# An antibody Fv against a plasmid stabilization protein

Our starting design is an antibody Fv that sits across helices, strands and loops of a plasmid stabilization protein from Pseudomonadota. Every structure and outcome you will meet is a computed prediction, and none comes from an assay.

Here is the target: MSAVHWTDEALACLEELHAHIGSVDPAAAARMIERLLARTRQLPDHPLSGRTVPDYRRADLRELLERPYRIIYRVSPGQIEIITIKHYRQRLPHQPEALARSTDAN

And here is the starting design: VH: EVQLVQSGAEVKKPGESLKISCKGSGYTSTDYYLGWVRQMPGKGLEWMGDINPQSGSTYYSEKFKVQVTISADKSISTAYLQWSSLKASDTAMYYCARFLTRSYDENDYWGQGTLVTVSS VL: DIVMTQTPLSLSVTPGQPASISCRSSQSSEGFLGFDELHWYLQKPGQSPQLLIYEVSERAEGVPDRFSGSGSGTDFTLKISRVEAEDVGVYYCMQEYFVYLTFGQGTKVEIK

The predicted pose of the binder on its target:
């Protein structure tokens, strides 16, 4: 069973989504966050259940779909990292290393 | 090529159940949401809800949330719209649609429509 | 609830003349993640709806360049530079706002 870790970027996406939807409909915001979190609950037992992200052709980069969002995650031995949440229409960066914005660029 | 083929027209009485279908081909059905749209006679388009075929998750318009059930069988690339008890006000054309879902998509696709007539 | 208001609801156009249809949303689709999710559809008589314009201004595959879309925030416009007989039908705007898809009430375009 793999441990699930959420990047700072992925958590920030959840917070921004909650704030934006919540300004109009707080109950809908709570439901959307709950659906996104619930969507990832299969990953500890089934880390490869998401398809590979077609944009990158990397076996360790995968996604789960929860309209209108893509939940992009990385698989490594014993670990799952939720990298980011993107809208279906967002273009992904050319290099997958840019999927999560760090607190500095290193 | 992408095709959405819907089940045929239905003539039903109030109180009867009904399940209509939409079969997709020419694409990987688990990659795209499939939605249902109602058009009452002489009226406009109304989004009813959709389904994520990968997870089975559904979203419903609040108007239709308790009136219909949306489901899918991903093994045969088919989505369904179902009523447990039809009303005369359910008389309408029902479309399934695959809406744009990715940044590189430039079109969506619609089924041919299923006319449902509910009358005594 | 999001309300999409189209004006006019009916439009009678001399062939070759321009046409313009407005769509106003009660909710801006901008803000989170920076996208205008406003689309335009045409339903020709006896046919299923077809996508004309997506993301405000992008023409769908096969759509002639006489169709153009513009706008932002809550106000959007579809223009047909020269109306042809094949353009007859009902035009709908549609907004995607998170999980919600909302169509306008439609604008019927006829040739006079």
């Amino acid at each position: 069973m793999s441990a699930v870790h959420w990047t700072d970027e992925a958590l920030a996406c959840l917070e921004e989504l909650h704030a934006h939807i919540g300004s109009v409909d707080p109950a809908a915001a709570a439901r959307m966050i709950e659906r996104l979190l619930a969507r990832t609950r299969q990953l500890p037992d089934h880390p490869l259940s998401g398809r590979t992200v077609p944009d990158y052709r990397r076996a360790d980069l995968r996604e789960l779909l929860e309209r209108p969002y893509r939940i992009i995650y990385r698989v490594s031995p014993g670990q799952i990292e939720i990298i980011t949440i993107k809208h279906y229409r967002q273009r992904l960066p050319h290099q997958p290393e840019a999927l999560a914005r760090s607190t500095d660029a290193n | 090529e992408v095709q959405l083929v819907q089940s045929g027209a239905e003539v039903k009485k109030p109180g009867e159940s009904l399940k209509i279908s939409c079969k997709g081909s020419g694409y990987t059905s688990t990659d795209y949401y499939l939605g249902w749209v109602r058009q009452m006679p002489g009226k406009g388009l109304e989004w009813m809800g959709d389904i994520n075929p990968q997870s089975g998750s559904t979203y419903y318009s609040e108007k239709f949330k308790v009136q219909v059930t949306i489901s899918a069988d991903k093994s045969i690339s088919t989505a369904y719209l179902q009523w447990s008890s039809l009303k005369a006000s359910d008389t309408a054309m029902y479309y399934c649609a695959r809406f744009l879902t990715r940044s590189y998509d430039e079109n969506d696709y619609w089924g041919q429509g299923t006319l449902v007539t509910v009358s005594s | 609830d999001i309300v999409m208001t189209q004006t006019p609801l009916s439009l009678s156009v001399t062939p070759g003349q321009p046409a313009s249809i407005s769509c106003r949303s009660s909710q801006s689709s901008e803000g989170f993640l920076g996208f205008d999710e406003l689309h335009w559809y045409l339903q020709k008589p006896g046919q299923s709806p077809q996508l004309l314009i997506y993301e405000v201004s992008e023409r769908a595959e096969g759509v002639p360049d006489r169709f153009s879309g513009s706008g932002s925030g809550t106000d959007f416009t579809l223009k047909i530079s020269r109306v042809e007989a094949e353009d007859v039908g009902v035009y709908y705007c549609m907004q995607e706002y998170f999980v919600y898809l909302t169509f306008g009430q439609g604008t019927k375009v006829e040739i006079k």

Binder residues carry H: or L: for the heavy or light chain, numbered sequentially along each, and target residues have no prefix. The heavy chain faces a run of arginines, with H:D31 paired to R51, H:D50 paired to R67, and H:Y59 against R35. The light chain lays aromatic rings beside H20 and brings glutamates to R89. We compare each mutant with the parent, meaning the best design so far.

## The first loop of each chain

We begin with D to A at position H:31, in CDR-H1. What this does, basically, is reduce predicted binding, so the parent stays. The aspartate lies against R51 and forms a salt bridge with it. Alanine has no charge to offer, which may be why the mutant cannot be placed reliably on the target.

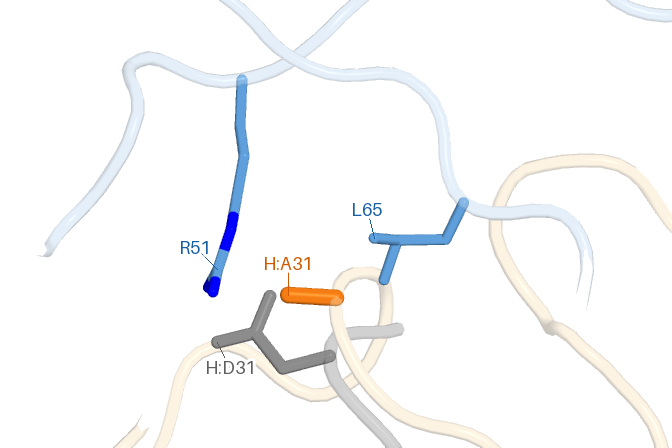
D to A at position H:31 near R51 and L65, with the old side chain gray, the new one orange and target residues blue. The close-ups each come from a single predicted structure, whose polar contacts are dashed; the description keeps to bonds found in a majority of the models.

For G to Y at position L:34, in CDR-L1, predicted binding is much higher, and this mutant becomes the parent. Neither residue keeps a steady hold on the target. Elsewhere, H:S57 gains a hydrogen bond to R35 and H:R102 meets R51, while L:E37 loses its salt bridge to R89. These contacts don't readily explain the gain. Perhaps replacing a flexible glycine steadies the loop.

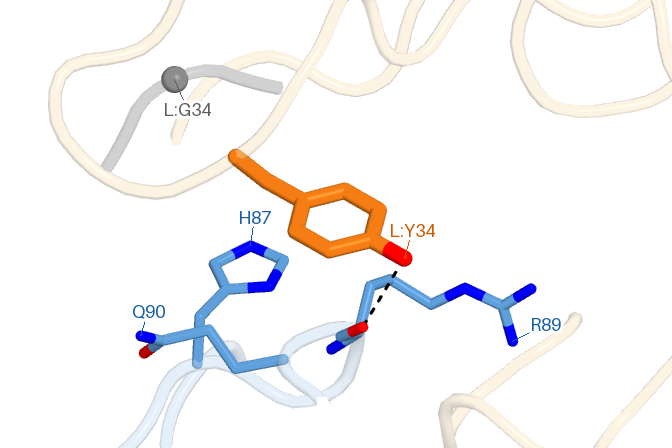
G to Y at position L:34, with H87, R89 and Q90, and the old binder overlaid on the new pose.

## The heavy chain beside L65 and R67

Swapping N to Y at position H:52, in CDR-H2, is expected to leave a far weaker binder, so we keep asparagine. Its small amide hydrogen bonds to the backbone of L65. With tyrosine no convincing pose emerges, suggesting that the ring is too bulky to sit so close to the strand.

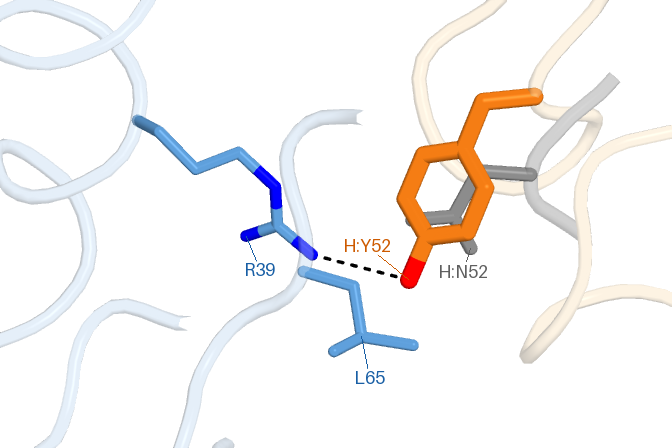
N to Y at position H:52, with R39 and L65.

Predicted binding after Y to R at position H:33: sharply reduced, and the parent stands. This CDR-H1 tyrosine rests on L65 and R67 and hydrogen bonds to the R67 backbone. The mutant's placement is uncertain, plausibly because we have removed the ring and put a positive charge beside a target arginine.

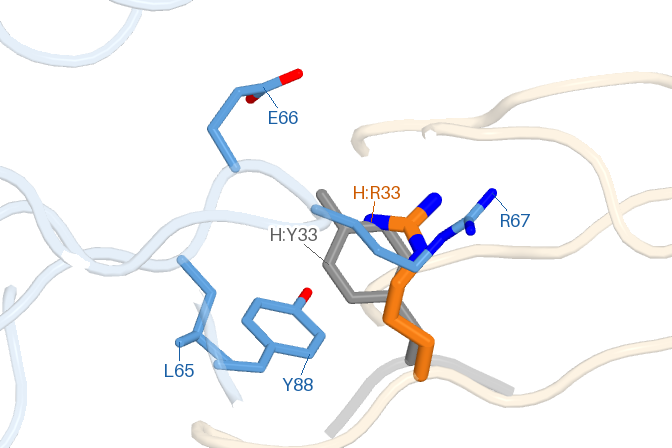
Y to R at position H:33, overlaid on the parent's pose, with L65, E66, R67 and Y88.

## The third loops and the base of CDR-L1

What S to H at position H:103 does is leave modelled binding about where it was, so serine stays in CDR-H3. Both residues touch R89 and share a backbone hydrogen bond with Y88. Histidine also bonds to D55 and reaches Q90 and R91, but L:F32 comes away from H20 and I21. The gains and losses may simply cancel.

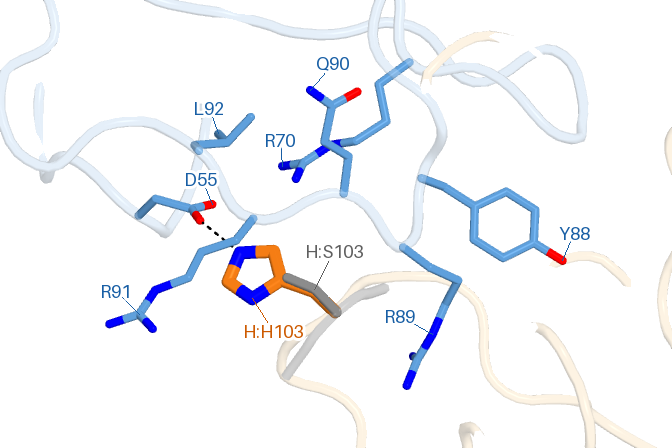
S to H at position H:103, with D55, R70 and the stretch from Y88 to L92.

For L to F at position L:101, in CDR-L3, computed binding is higher, and we carry the replacement forward. Leucine only grazes R67, whereas phenylalanine settles against it. A broad, flat ring is a good partner for arginine, which probably helps here. In addition, L:E96 regains a salt bridge to R89, and the L:G31 backbone bonds to H20.

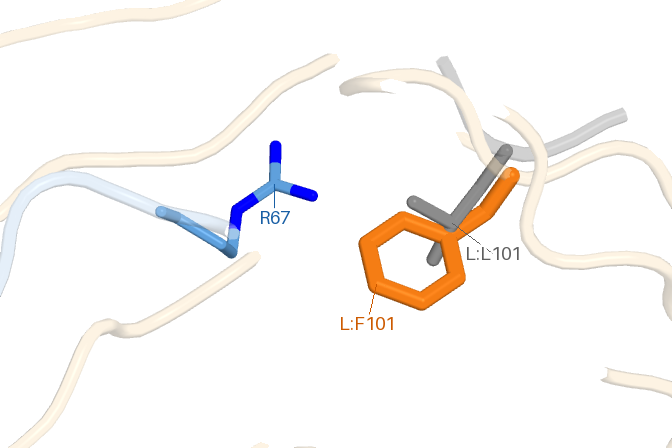
L to F at position L:101, with R67.

In the same loop, swapping V to M at position L:99 is predicted to give a much weaker binder, and valine stays. Its backbone hydrogen bonds to R67, while the mutant has no dependable pose. My inference is that a short, branched side chain holds this backbone in position better than a long, flexible one.

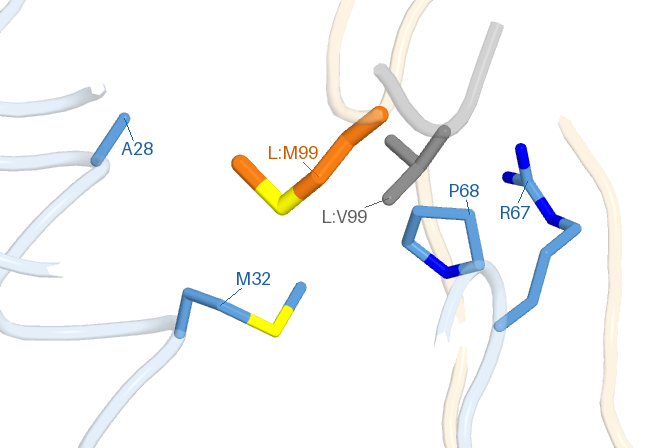
V to M at position L:99, with A28, M32, R67 and P68.

Expected binding after L to Y at position L:38: reduced, so we keep leucine. Neither residue makes lasting contact with the target from this end of CDR-L1. Yet L:G31 loses its bond to H20 and L:L33 leaves H87, so the larger ring may disturb the loop from behind.

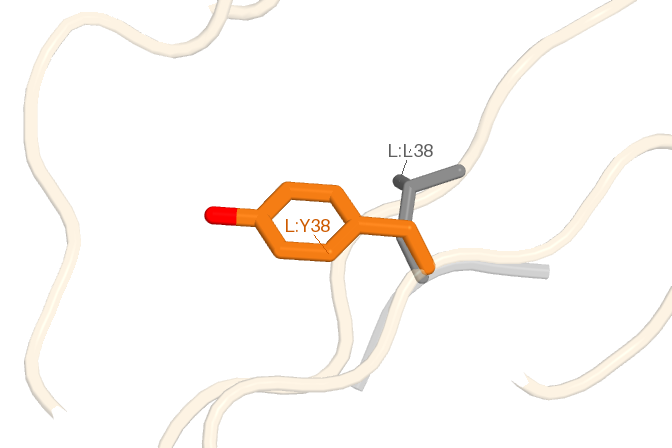
L to Y at position L:38, with no target residue close enough to draw.

## The heavy chain around R39

What Y to V at position H:32 does is boost predicted binding, giving us a new parent. Tyrosine brushes R51 and L65, and valine brushes only L65. The interesting change is next door, where H:D31 now forms a salt bridge with R39, lies against L65 and hydrogen bonds to its backbone. Removing the ring seems to let that neighbour settle in.

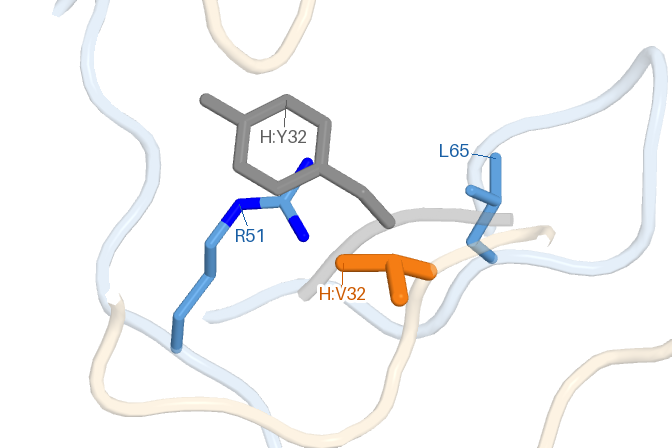
Y to V at position H:32, with R51 and L65.

For S to Q at position H:55, in CDR-H2, modelled binding is far lower, and serine remains. Both side chains touch R39, but with glutamine we lose the hydrogen bonds from H:Q54 to R39 and from H:S57 to R35. The extra length may push the loop out of place, and new light chain contacts evidently don't compensate.

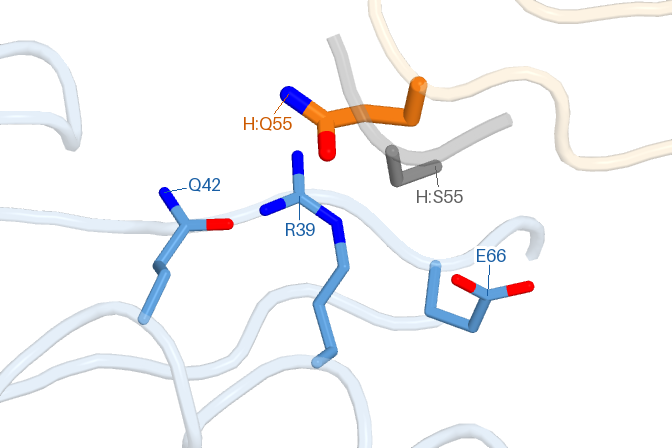
S to Q at position H:55, with R39, Q42 and E66.

## CDR-L3 at Y88 and R89

Swapping E to R at position L:96 leaves what is predicted to be a far weaker binder, so the parent holds. Glutamate nestles against Y88, hydrogen bonds to it and pairs with R89. The mutant finds no clear seat on the target, as we might expect when a salt bridge gives way to facing positive charges.

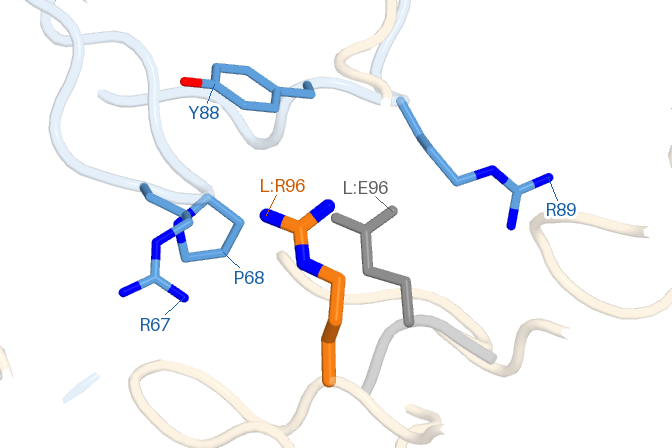
E to R at position L:96, with R67, P68, Y88 and R89.

## CDR-H1 along the L65 strand

Computed binding after D to S at position H:31: greatly reduced, and we keep aspartate. Serine still touches L65, but makes neither the salt bridge to R39 nor the bond to the L65 backbone. The pose shifts, and H:Y33 and H:Q54 lose hydrogen bonds too. Being small and polar is apparently not enough.

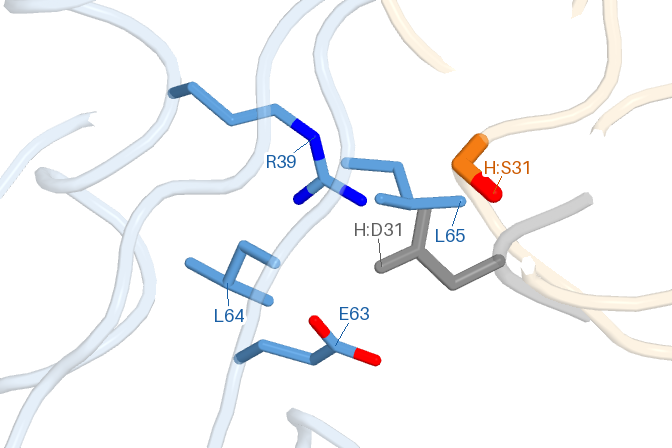
D to S at position H:31, with R39, E63, L64 and L65.

What Y to P at position H:33 does is lower predicted binding, so tyrosine stays. Proline preserves the contacts with L65 and R67, but cannot donate the hydrogen bond to the R67 backbone, and H:Y59 loses its own bond there. Retained packing without added charge may explain why the penalty is milder than with arginine.

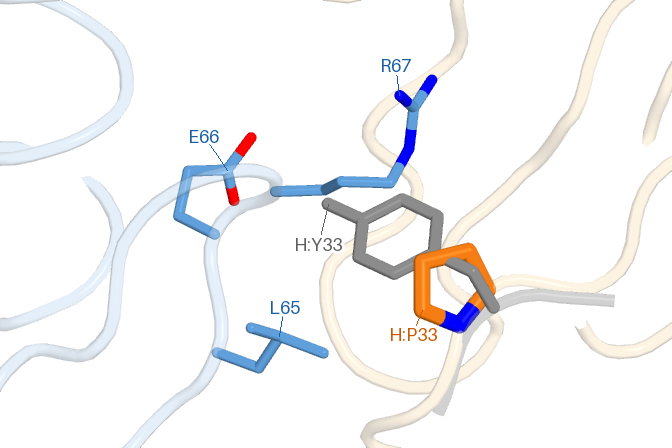
Y to P at position H:33, with L65, E66 and R67.

For D to V at position H:31, expected binding is much lower, and the parent is unchanged. Valine gives up the aspartate's grip on R39 and L65, makes no stable contact of its own, and the pose moves. Alanine, serine and valine all fall short of their parents, which points to the carboxylate as the feature that matters.

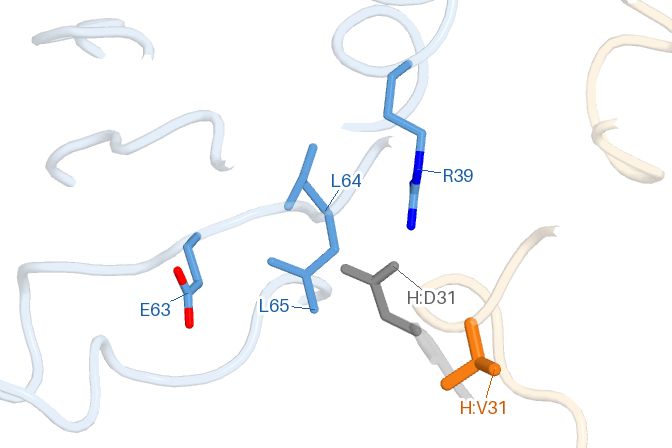
D to V at position H:31, with R39, E63, L64 and L65.

## The light chain on the helices

Predicted binding after F to Y at position L:32: essentially unchanged, so we retain phenylalanine. This CDR-L1 residue leans on I21 and V24 while its backbone bonds to H20. Tyrosine lies against H20 instead, suggesting that either ring can find a comparable fit along the helix.

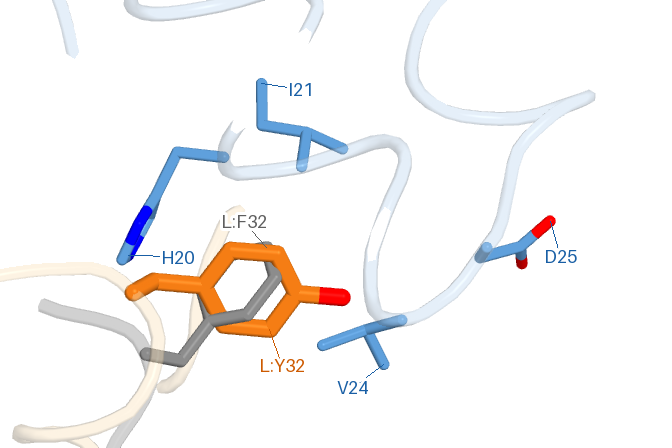
F to Y at position L:32, with H20, I21, V24 and D25.

Swapping F to V at position L:98, in CDR-L3, gives a much weaker binder in the prediction, and we leave it aside. Phenylalanine presses against the hydrophobic I21 and M32, whereas valine merely skims A28 and P68. It is probably too short to reach that patch.

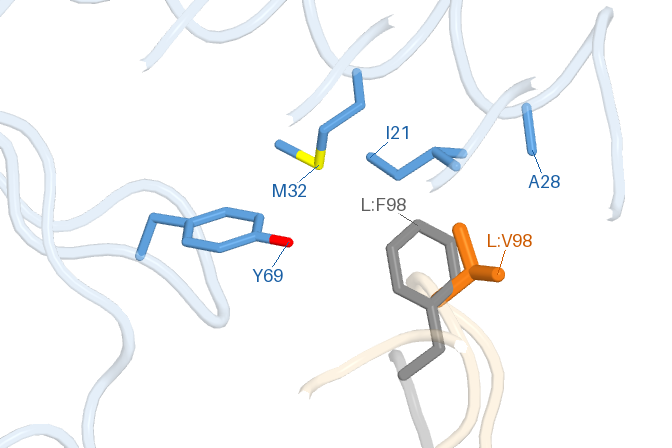
F to V at position L:98, with I21, A28, M32 and Y69.

## The whole interface

The best design carries G to Y at position L:34, L to F at position L:101 and Y to V at position H:32. It is predicted to bind far better than the start, and its interface is modelled with confidence.

Here is its sequence: VH: EVQLVQSGAEVKKPGESLKISCKGSGYTSTDVYLGWVRQMPGKGLEWMGDINPQSGSTYYSEKFKVQVTISADKSISTAYLQWSSLKASDTAMYYCARFLTRSYDENDYWGQGTLVTVSS VL: DIVMTQTPLSLSVTPGQPASISCRSSQSSEGFLYFDELHWYLQKPGQSPQLLIYEVSERAEGVPDRFSGSGSGTDFTLKISRVEAEDVGVYYCMQEYFVYFTFGQGTKVEIK

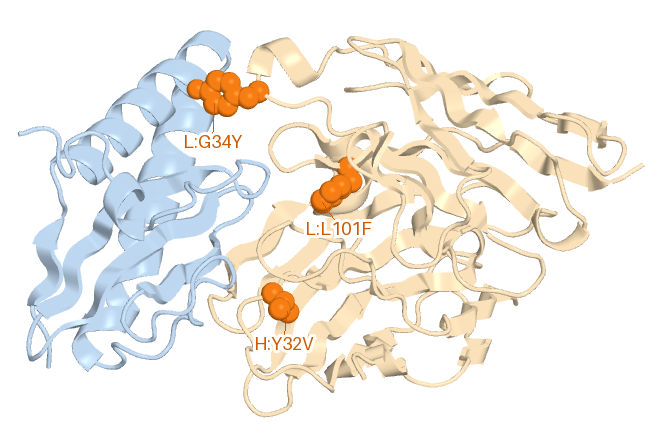
The final complex, with the target pale blue, the binder pale orange and side chains that differ from the start as orange spheres.

So what does this target want? The predictions favor acids facing its arginines, with H:D31 at R39 and L:E96 at R89. They favor aromatic rings at H:33 against L65 and R67, at L:101 against R67, and at L:98 against I21 and M32. They also prefer the compact H:N52, H:S55 and L:V99. Behind the contacts, they favor L:Y34, L:L38 and H:V32, probably for the loop shapes these support, while H:103 and L:32 each tolerate the alternative we saw.

By the same predictions, avoid positive charge at H:33 or L:96, extra bulk at the compact positions, and losing the acid at H:31 or the rings at H:33 and L:98.